Substitutions in a minibinder against a bacterial CRM domain-containing protein

The target is a bacterial CRM domain-containing protein, with the sequence: MPTTLTNAEKRDLKAQAQRLEPVVKLGHGGMSDAFIHSLDEALNQHGLVKMKFADFKEEKKTLAPQIAERTGSAIVMQVGNVAVFYRPKPEE

The starting binder has the sequence: MPLTREERNELFFRLIIARYGGRAKRGERKRFERILRRLIEFFAELPDAEAMANIRSTVETLLAQ

Computed backbone of the complex, before any changes:
């Protein structure tokens, strides 16, 4: 189920993203079960997650949308080799 | 016998080139092929049908730009 953001929501999330440290890395294994599990758990825990391209750096603009689609998240910002994703946290 | 990762990747490469290769600009053909090999690697852990679907979708997006 995709996440859709208004311009105002995106702007607010970008401001929050400035303070984040990367907690997930995309390595040479690509779209592996381990990578998706890590990103999915981080999104469940934090909602707003910064990810680093440790590999596939030349393909990052092409691949970030694929990662967002696979996790049902939205891209909040993409700068350098870092992308920030948002997905609403599940209710308790 | 199942295909090795390398044989599977080369089969996927050939199939995508056969379908989409003519849409890449001539001066951009080597760059397109390099990106395609990276996409195949990126999706390599997925089941074959899912990997191919994602590769085709990504290639279509790439060629539309």

Every structure here is a prediction, and every binding outcome is inferred from those structures rather than measured.

Trial 1 makes the substitution Phe42→Leu in helix 2 of the starting binder, the first baseline, and is predicted to impair binding severely. Phe42 packs against target Leu26, Gly30, Met31, Phe56, Leu63 and Ile67, and its backbone hydrogen-bonds to that of Met31. With leucine, the binder has no reliable placement. Leucine is also hydrophobic, but probably cannot cover this broad patch as the ring does.

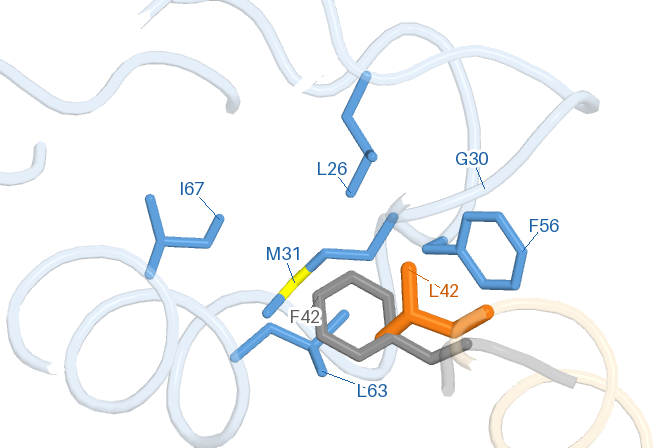
Phe42→Leu, with the old side chain in gray, the new one in orange, and target Leu26, Gly30, Met31, Phe56, Leu63 and Ile67 in blue. Only one of the repeated predictions is pictured each time, with dashes for its possible hydrogen bonds; the text counts only contacts that most of the models share.

Trial 2, Leu39→Ile in helix 2, is predicted to improve binding greatly. Leu39 rests against target Leu63, whereas Ile39 makes no consistent target contact, so the contacts do not explain the gain. The differently branched side chain may fit better within the binder. Ile39 joins the baseline.

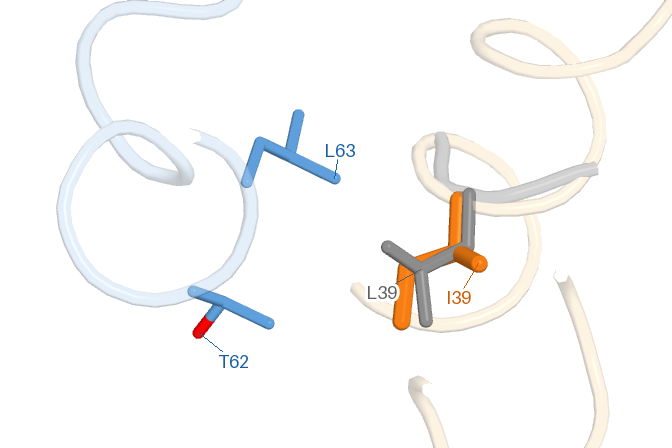
Leu39→Ile beside target Thr62 and Leu63.

Trial 3 combines Arg34→Met and Arg38→His in helix 2, and the pair is predicted to impair binding sharply. Arg34 forms a salt bridge with target Glu58, while Arg38 bridges to target Asp55 and Glu59 and lies against Phe56 and Glu59. The variant cannot be placed with confidence. Removing positive charge opposite this acidic stretch is a likely cause, and both arginines stay.

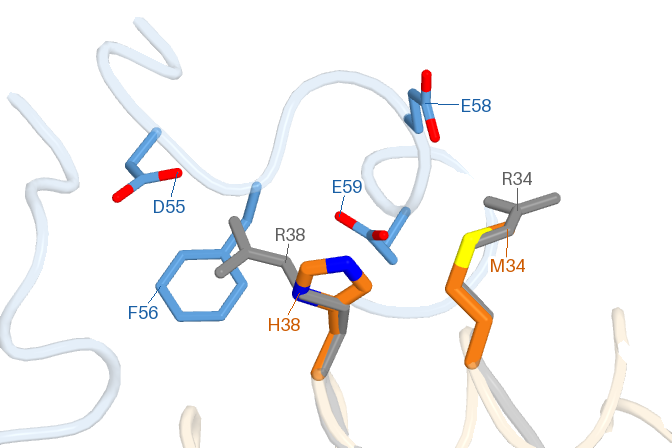
Arg34→Met and Arg38→His, overlaid on the baseline pose, with target Asp55, Phe56, Glu58 and Glu59.

In trial 4, Glu41→Gln in helix 2 and Glu45→Ile in the following loop are predicted to impair binding heavily. Gln41 keeps the packing against target Phe56 and adds a hydrogen bond to target His28, and Ile45 meets target Ser32 as the glutamate does. The binder shifts on the target, however, which may outweigh the added bond. Neither substitution is kept.

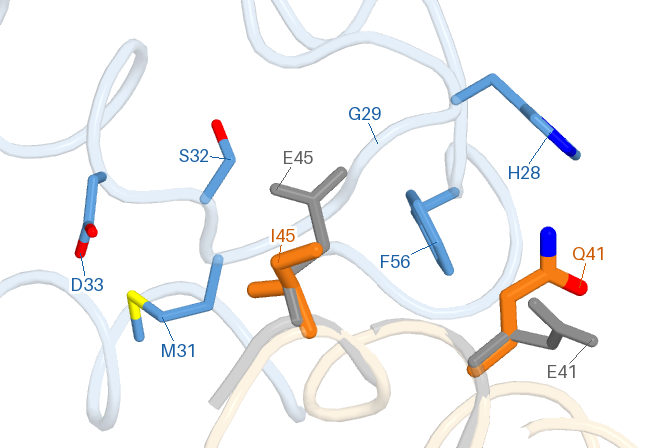
Glu41→Gln and Glu45→Ile near target His28, Ser32 and Phe56.

Trial 5 pairs Arg38→Leu with Glu45→His and is predicted to impair binding by a wide margin. No convincing complex emerges. Leucine could offer some of the nonpolar packing of Arg38 but cannot form its salt bridges to target Asp55 and Glu59. The change at position 45, next to target Ser32, may also contribute. The baseline stands.

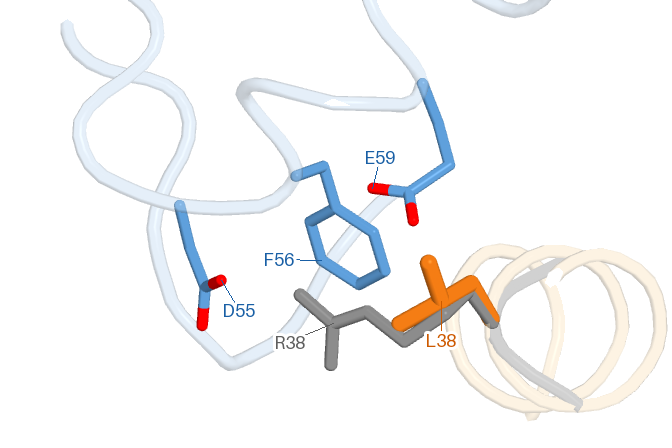
Arg38→Leu, overlaid on the baseline pose, with target Asp55, Phe56 and Glu59.

Trial 6 places Asn54→Gly and Ser57→Ala in helix 3, and together they are predicted to improve binding. Both positions only graze target Gln66, before and after. Nearby, binder Thr58 moves its packing from target Gln66 to Thr62, which suggests that smaller side chains let helix 3 settle differently against the target helix. Neither substitution can be credited alone, and both enter the baseline.

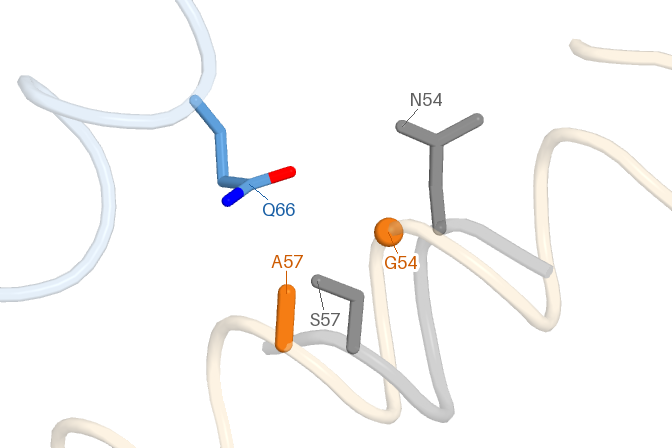
Asn54→Gly and Ser57→Ala beside target Gln66.

Trial 7 applies Arg38→His alone, which is predicted to impair binding severely. The binder has no dependable pose even with Arg34 present, so this substitution could by itself account for trial 3. Histidine is shorter than arginine and mostly uncharged, and probably cannot sustain the bridges to target Asp55 and Glu59. Arg38 is retained.

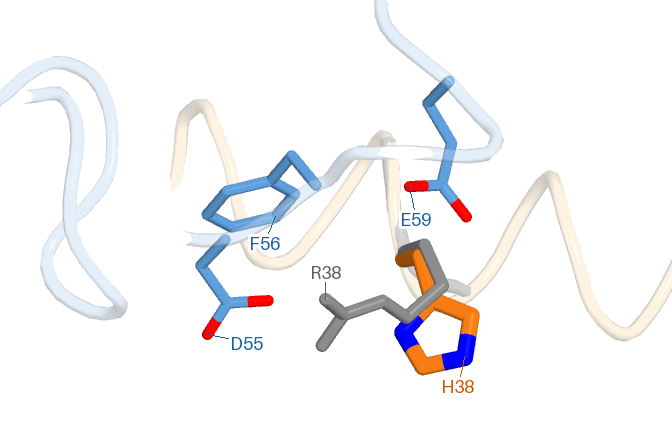
Arg38→His, overlaid on the baseline pose, with target Asp55, Phe56 and Glu59.

Phe42→Trp and Glu45→Lys make up trial 8 and are predicted to impair binding greatly. The variant finds no settled position. Tryptophan may be too bulky for the site around target Met31 and Leu63, while lysine reverses the charge beside target Ser32. Their effects cannot be separated, and the baseline is unchanged.

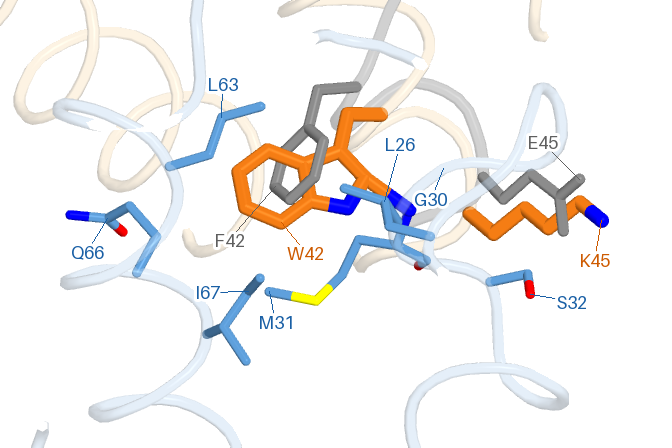
Phe42→Trp and Glu45→Lys with target Leu26, Met31, Ser32, Leu63 and Ile67.

Trial 9 introduces Leu46→Gln in the loop and Thr58→Gln in helix 3, a combination predicted to impair binding strongly. In the baseline, Leu46 leans on target Met31 and Thr58 on target Thr62, but the variant's placement is uncertain. A polar amide may suit the methionine poorly, or the longer side chain at 58 may crowd the target helix. Both are set aside.

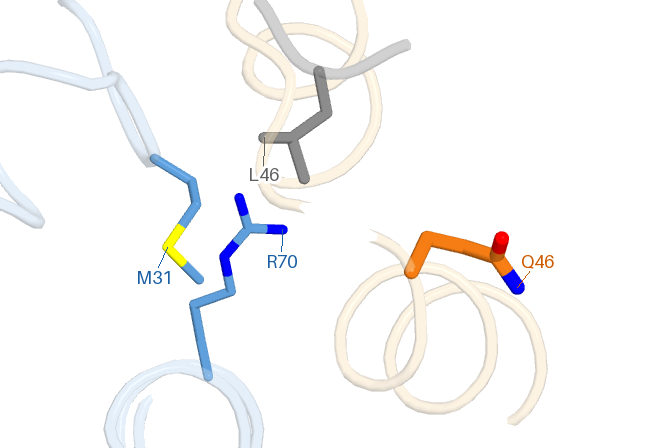
Leu46→Gln, overlaid on the baseline pose, with target Met31 and Arg70.

In trial 10, Glu41→Ile with Phe42→Val is predicted to impair binding sharply. Val42 keeps the backbone hydrogen bond and the packing with target Met31, Phe56 and Leu63, but no longer reaches Leu26, Gly30 or Ile67. Ile41 firms up a light contact with target Phe56, binder Phe43 gains target Leu63, and binder Leu46 loses target Met31. The added packing apparently cannot make up for an underfilled central site, and the baseline stays.

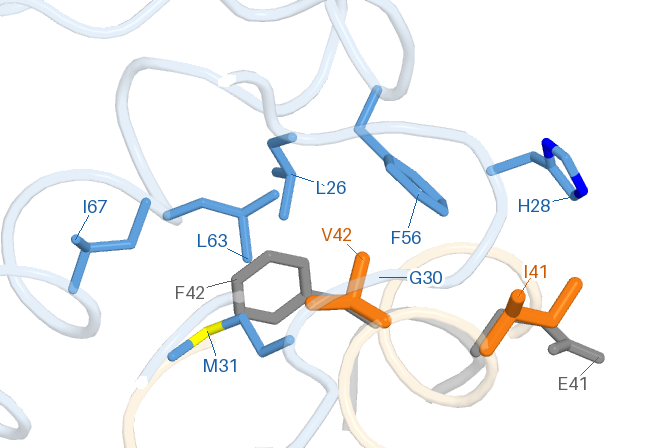
Glu41→Ile and Phe42→Val with target Leu26, Gly30, Met31, Phe56, Leu63 and Ile67.

Trial 11 introduces Leu46→Met and Thr58→Ser, which are predicted to improve binding. Met46 preserves the packing against target Met31. Ser58 gives up the threonine's packing on target Thr62 and only brushes Thr62, Leu63 and Gln66. Set beside trial 9, this suggests a preference for a nonpolar residue at 46, a small one at 58, or both. The pair is carried forward.

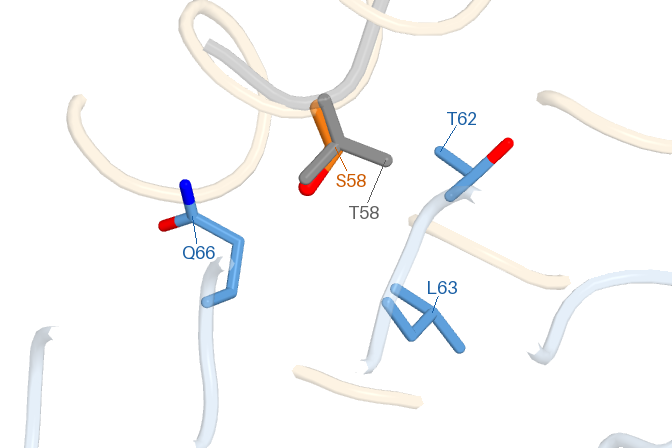
Thr58→Ser beside target Thr62, Leu63 and Gln66.

Trial 12, Phe43→Val in helix 2, is predicted to impair binding heavily. The ring of Phe43 lies against target Gln66, which valine hardly reaches. That lost surface is a plausible cause, though the ring may also support the binder's own fold. Phe43 remains.

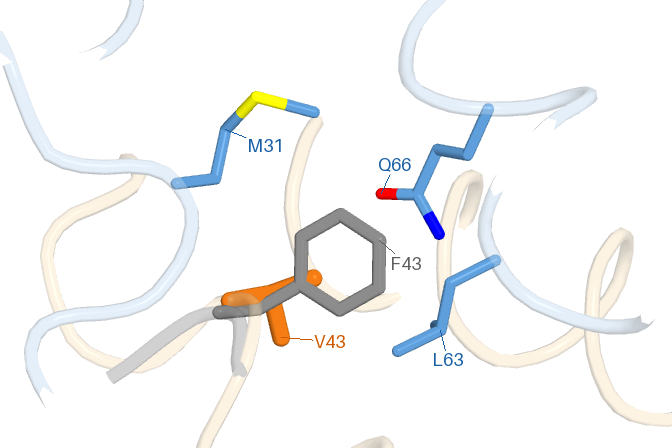
Phe43→Val with target Met31, Leu63 and Gln66.

Trial 13 combines Ile35→Glu and Phe42→Asn in helix 2 and is predicted to impair binding severely. No trustworthy pose results. Asparagine would put a small polar group on the hydrophobic patch that Phe42 covers. Ile35 sits just within reach of target Glu58 and Glu59, so a glutamate there could add repulsion. Neither is adopted.

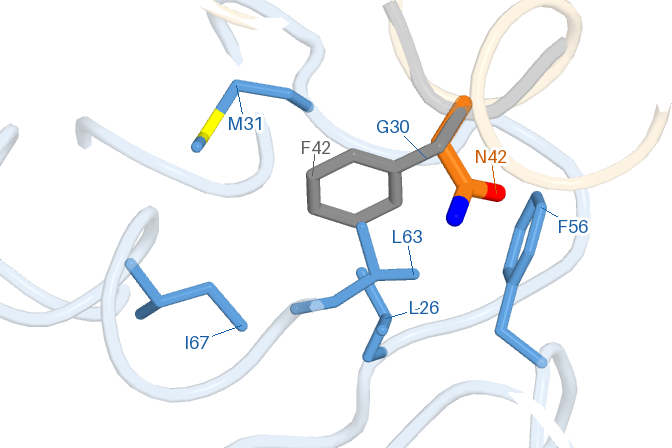
Phe42→Asn, overlaid on the baseline pose, with target Leu26, Met31, Phe56, Leu63 and Ile67.

The substitutions of trial 14, Phe43→Asp and Glu45→Asp, are predicted to impair binding greatly. The baseline contacts target Gln66 and Ser32 through these positions, while the variant has no well-defined placement. Given trial 12, losing the ring may be enough, which leaves the effect of shortening residue 45 unknown. The baseline holds.

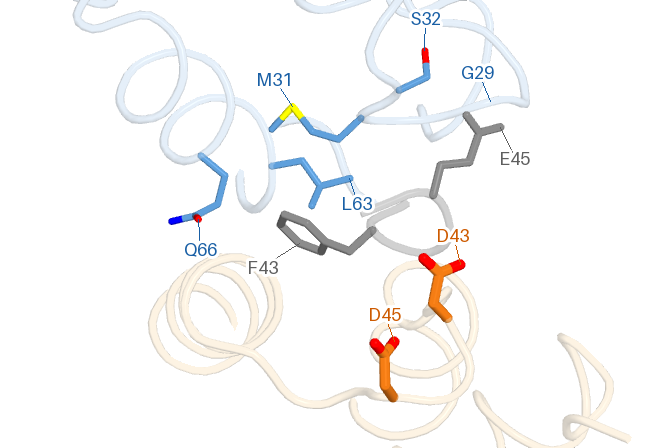
Phe43→Asp and Glu45→Asp, overlaid on the baseline pose, with target Met31, Ser32, Leu63 and Gln66.

Trial 15, Arg31→Asn in helix 2, is predicted to leave binding about the same. Either side chain only skims target Glu58, and binder Glu41 loses its packing on target Phe56 without evident cost. Unlike Arg38, this arginine forms no salt bridge with the target, which may be why it is replaceable. The baseline keeps Arg31.

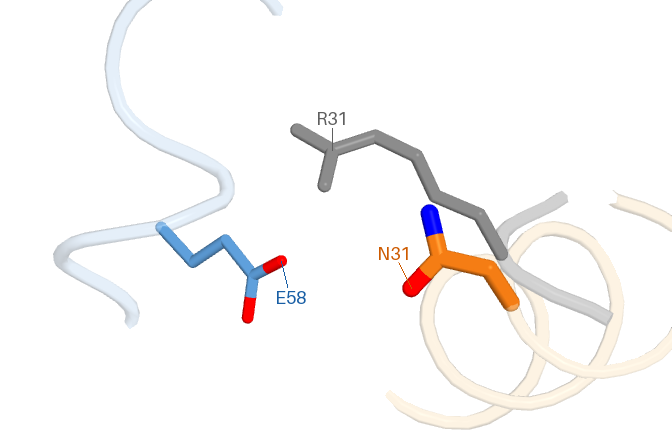
Arg31→Asn beside target Glu58.

With Ser58→Ala and Leu62→Phe in helix 3, trial 16 leaves predicted binding essentially unchanged. Position 58 stays in faint contact with target Thr62, Leu63 and Gln66, as does binder position 62 with target Thr62. Binder Ile35 gains packing on target Glu59, and binder Ile39 on target Thr62, with no net benefit. The serine hydroxyl appears dispensable, but neither substitution is kept.

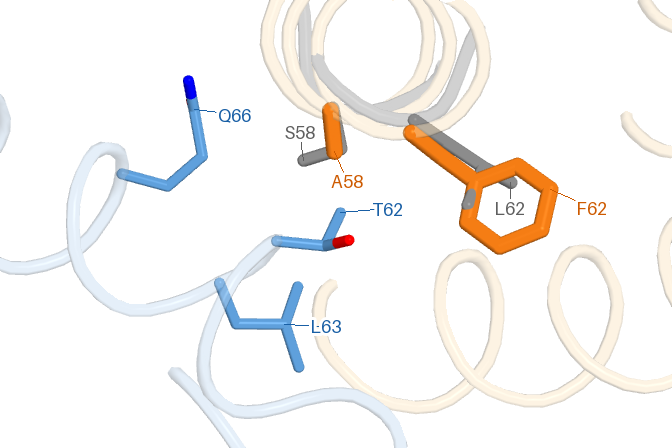
Ser58→Ala and Leu62→Phe with target Thr62, Leu63 and Gln66.

In trial 17, Phe42→His is predicted to impair binding strongly. The binder can no longer be positioned reliably. Histidine retains a flat ring, but a smaller and more polar one, so ring shape alone seems insufficient against target Leu26, Met31, Phe56, Leu63 and Ile67. Phe42 stays.

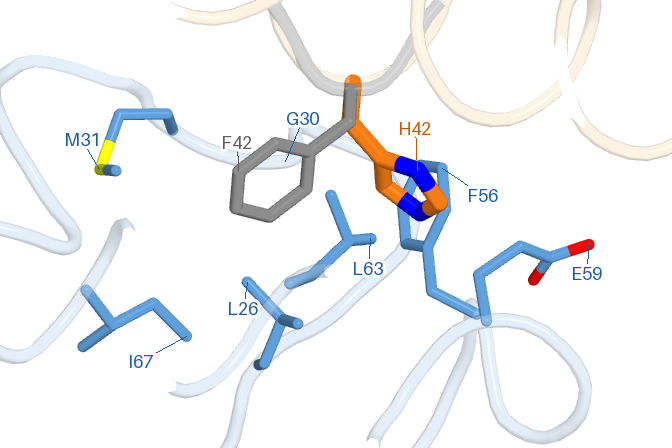
Phe42→His, overlaid on the baseline pose, with target Leu26, Met31, Phe56, Leu63 and Ile67.

Trial 18 pairs Met46→Asp with Ala57→Lys and is predicted to impair binding sharply. The complex is left without a clear arrangement. Aspartate would set a charge where Met46 meets the nonpolar target Met31, and lysine would add length and charge where Ala57 lightly contacts target Gln66. Either could be responsible, and both are dropped.

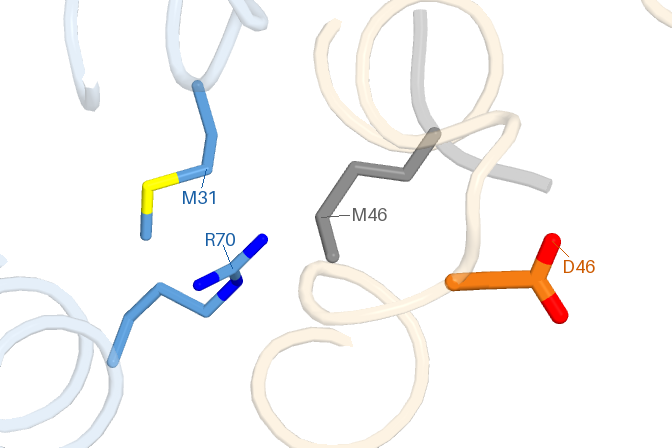
Met46→Asp, overlaid on the baseline pose, with target Met31 and Arg70.

Trial 19, Glu41→Leu, is predicted to make little difference to binding. Leucine touches target Phe56 more lightly than the glutamate does, while binder Gln65 gains a hydrogen bond to target Thr62. The charge at 41 thus seems unnecessary. This points tentatively to Ile45 in trial 4 and Val42 in trial 10 as the main liabilities, although those trials place different residues at 41. Glu41 is retained.

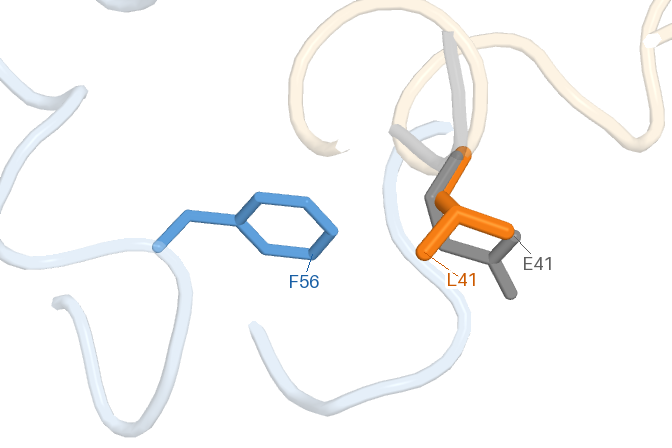
Glu41→Leu beside target Phe56.

The best design overall is the baseline set in trial 11, with the sequence: MPLTREERNELFFRLIIARYGGRAKRGERKRFERILRRIIEFFAEMPDAEAMAGIRASVETLLAQ

It carries Leu39→Ile, Leu46→Met, Asn54→Gly, Ser57→Ala and Thr58→Ser, which together are predicted to improve binding greatly over the start. Its interface is modelled with confidence and involves binder Arg34, Arg38, Glu41, Phe42, Phe43, Glu45 and Met46, along with Thr61, which rests on target Thr62.

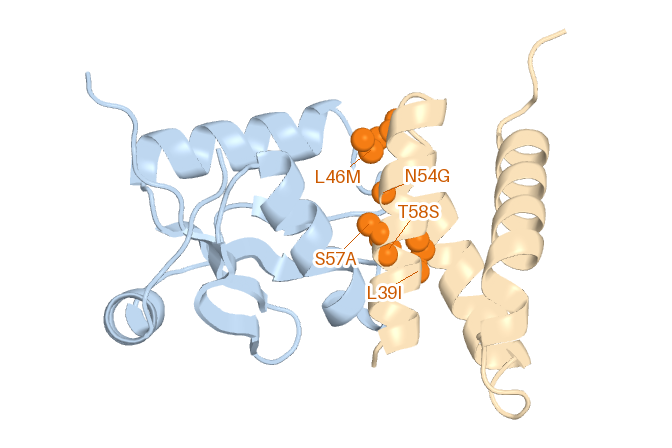
The whole final complex, with the target in pale blue, the binder in pale orange, and side chains that differ from the start as orange spheres.

Above all, the predictions favor phenylalanine at binder position 42, covering target Leu26, Gly30, Met31, Phe56, Leu63 and Ile67, with a backbone hydrogen bond to Met31. Leucine and histidine each fare much worse alone, as do valine, asparagine and tryptophan in combinations. The predictions also favor arginine at 38, opposite target Asp55 and Glu59, and the bulk of phenylalanine at 43, against target Gln66. Binder Arg34 adds a salt bridge to target Glu58, though its own contribution is never isolated.

Around this core, the favored binder has isoleucine at 39, a nonpolar residue at 46 against target Met31, and small side chains at 54, 57 and 58 facing the target helix. Of these, only Ile39 is supported by a single substitution. Binder positions 31, 41 and 62 tolerate some change. Glu45 is safest left beside target Ser32, since every variant replacing it fares much worse, although always alongside another substitution. The changes to avoid are shrinking either phenylalanine or making it polar, removing the charge at 38 and, less certainly, placing polar groups at 46 or long side chains at 57 and 58.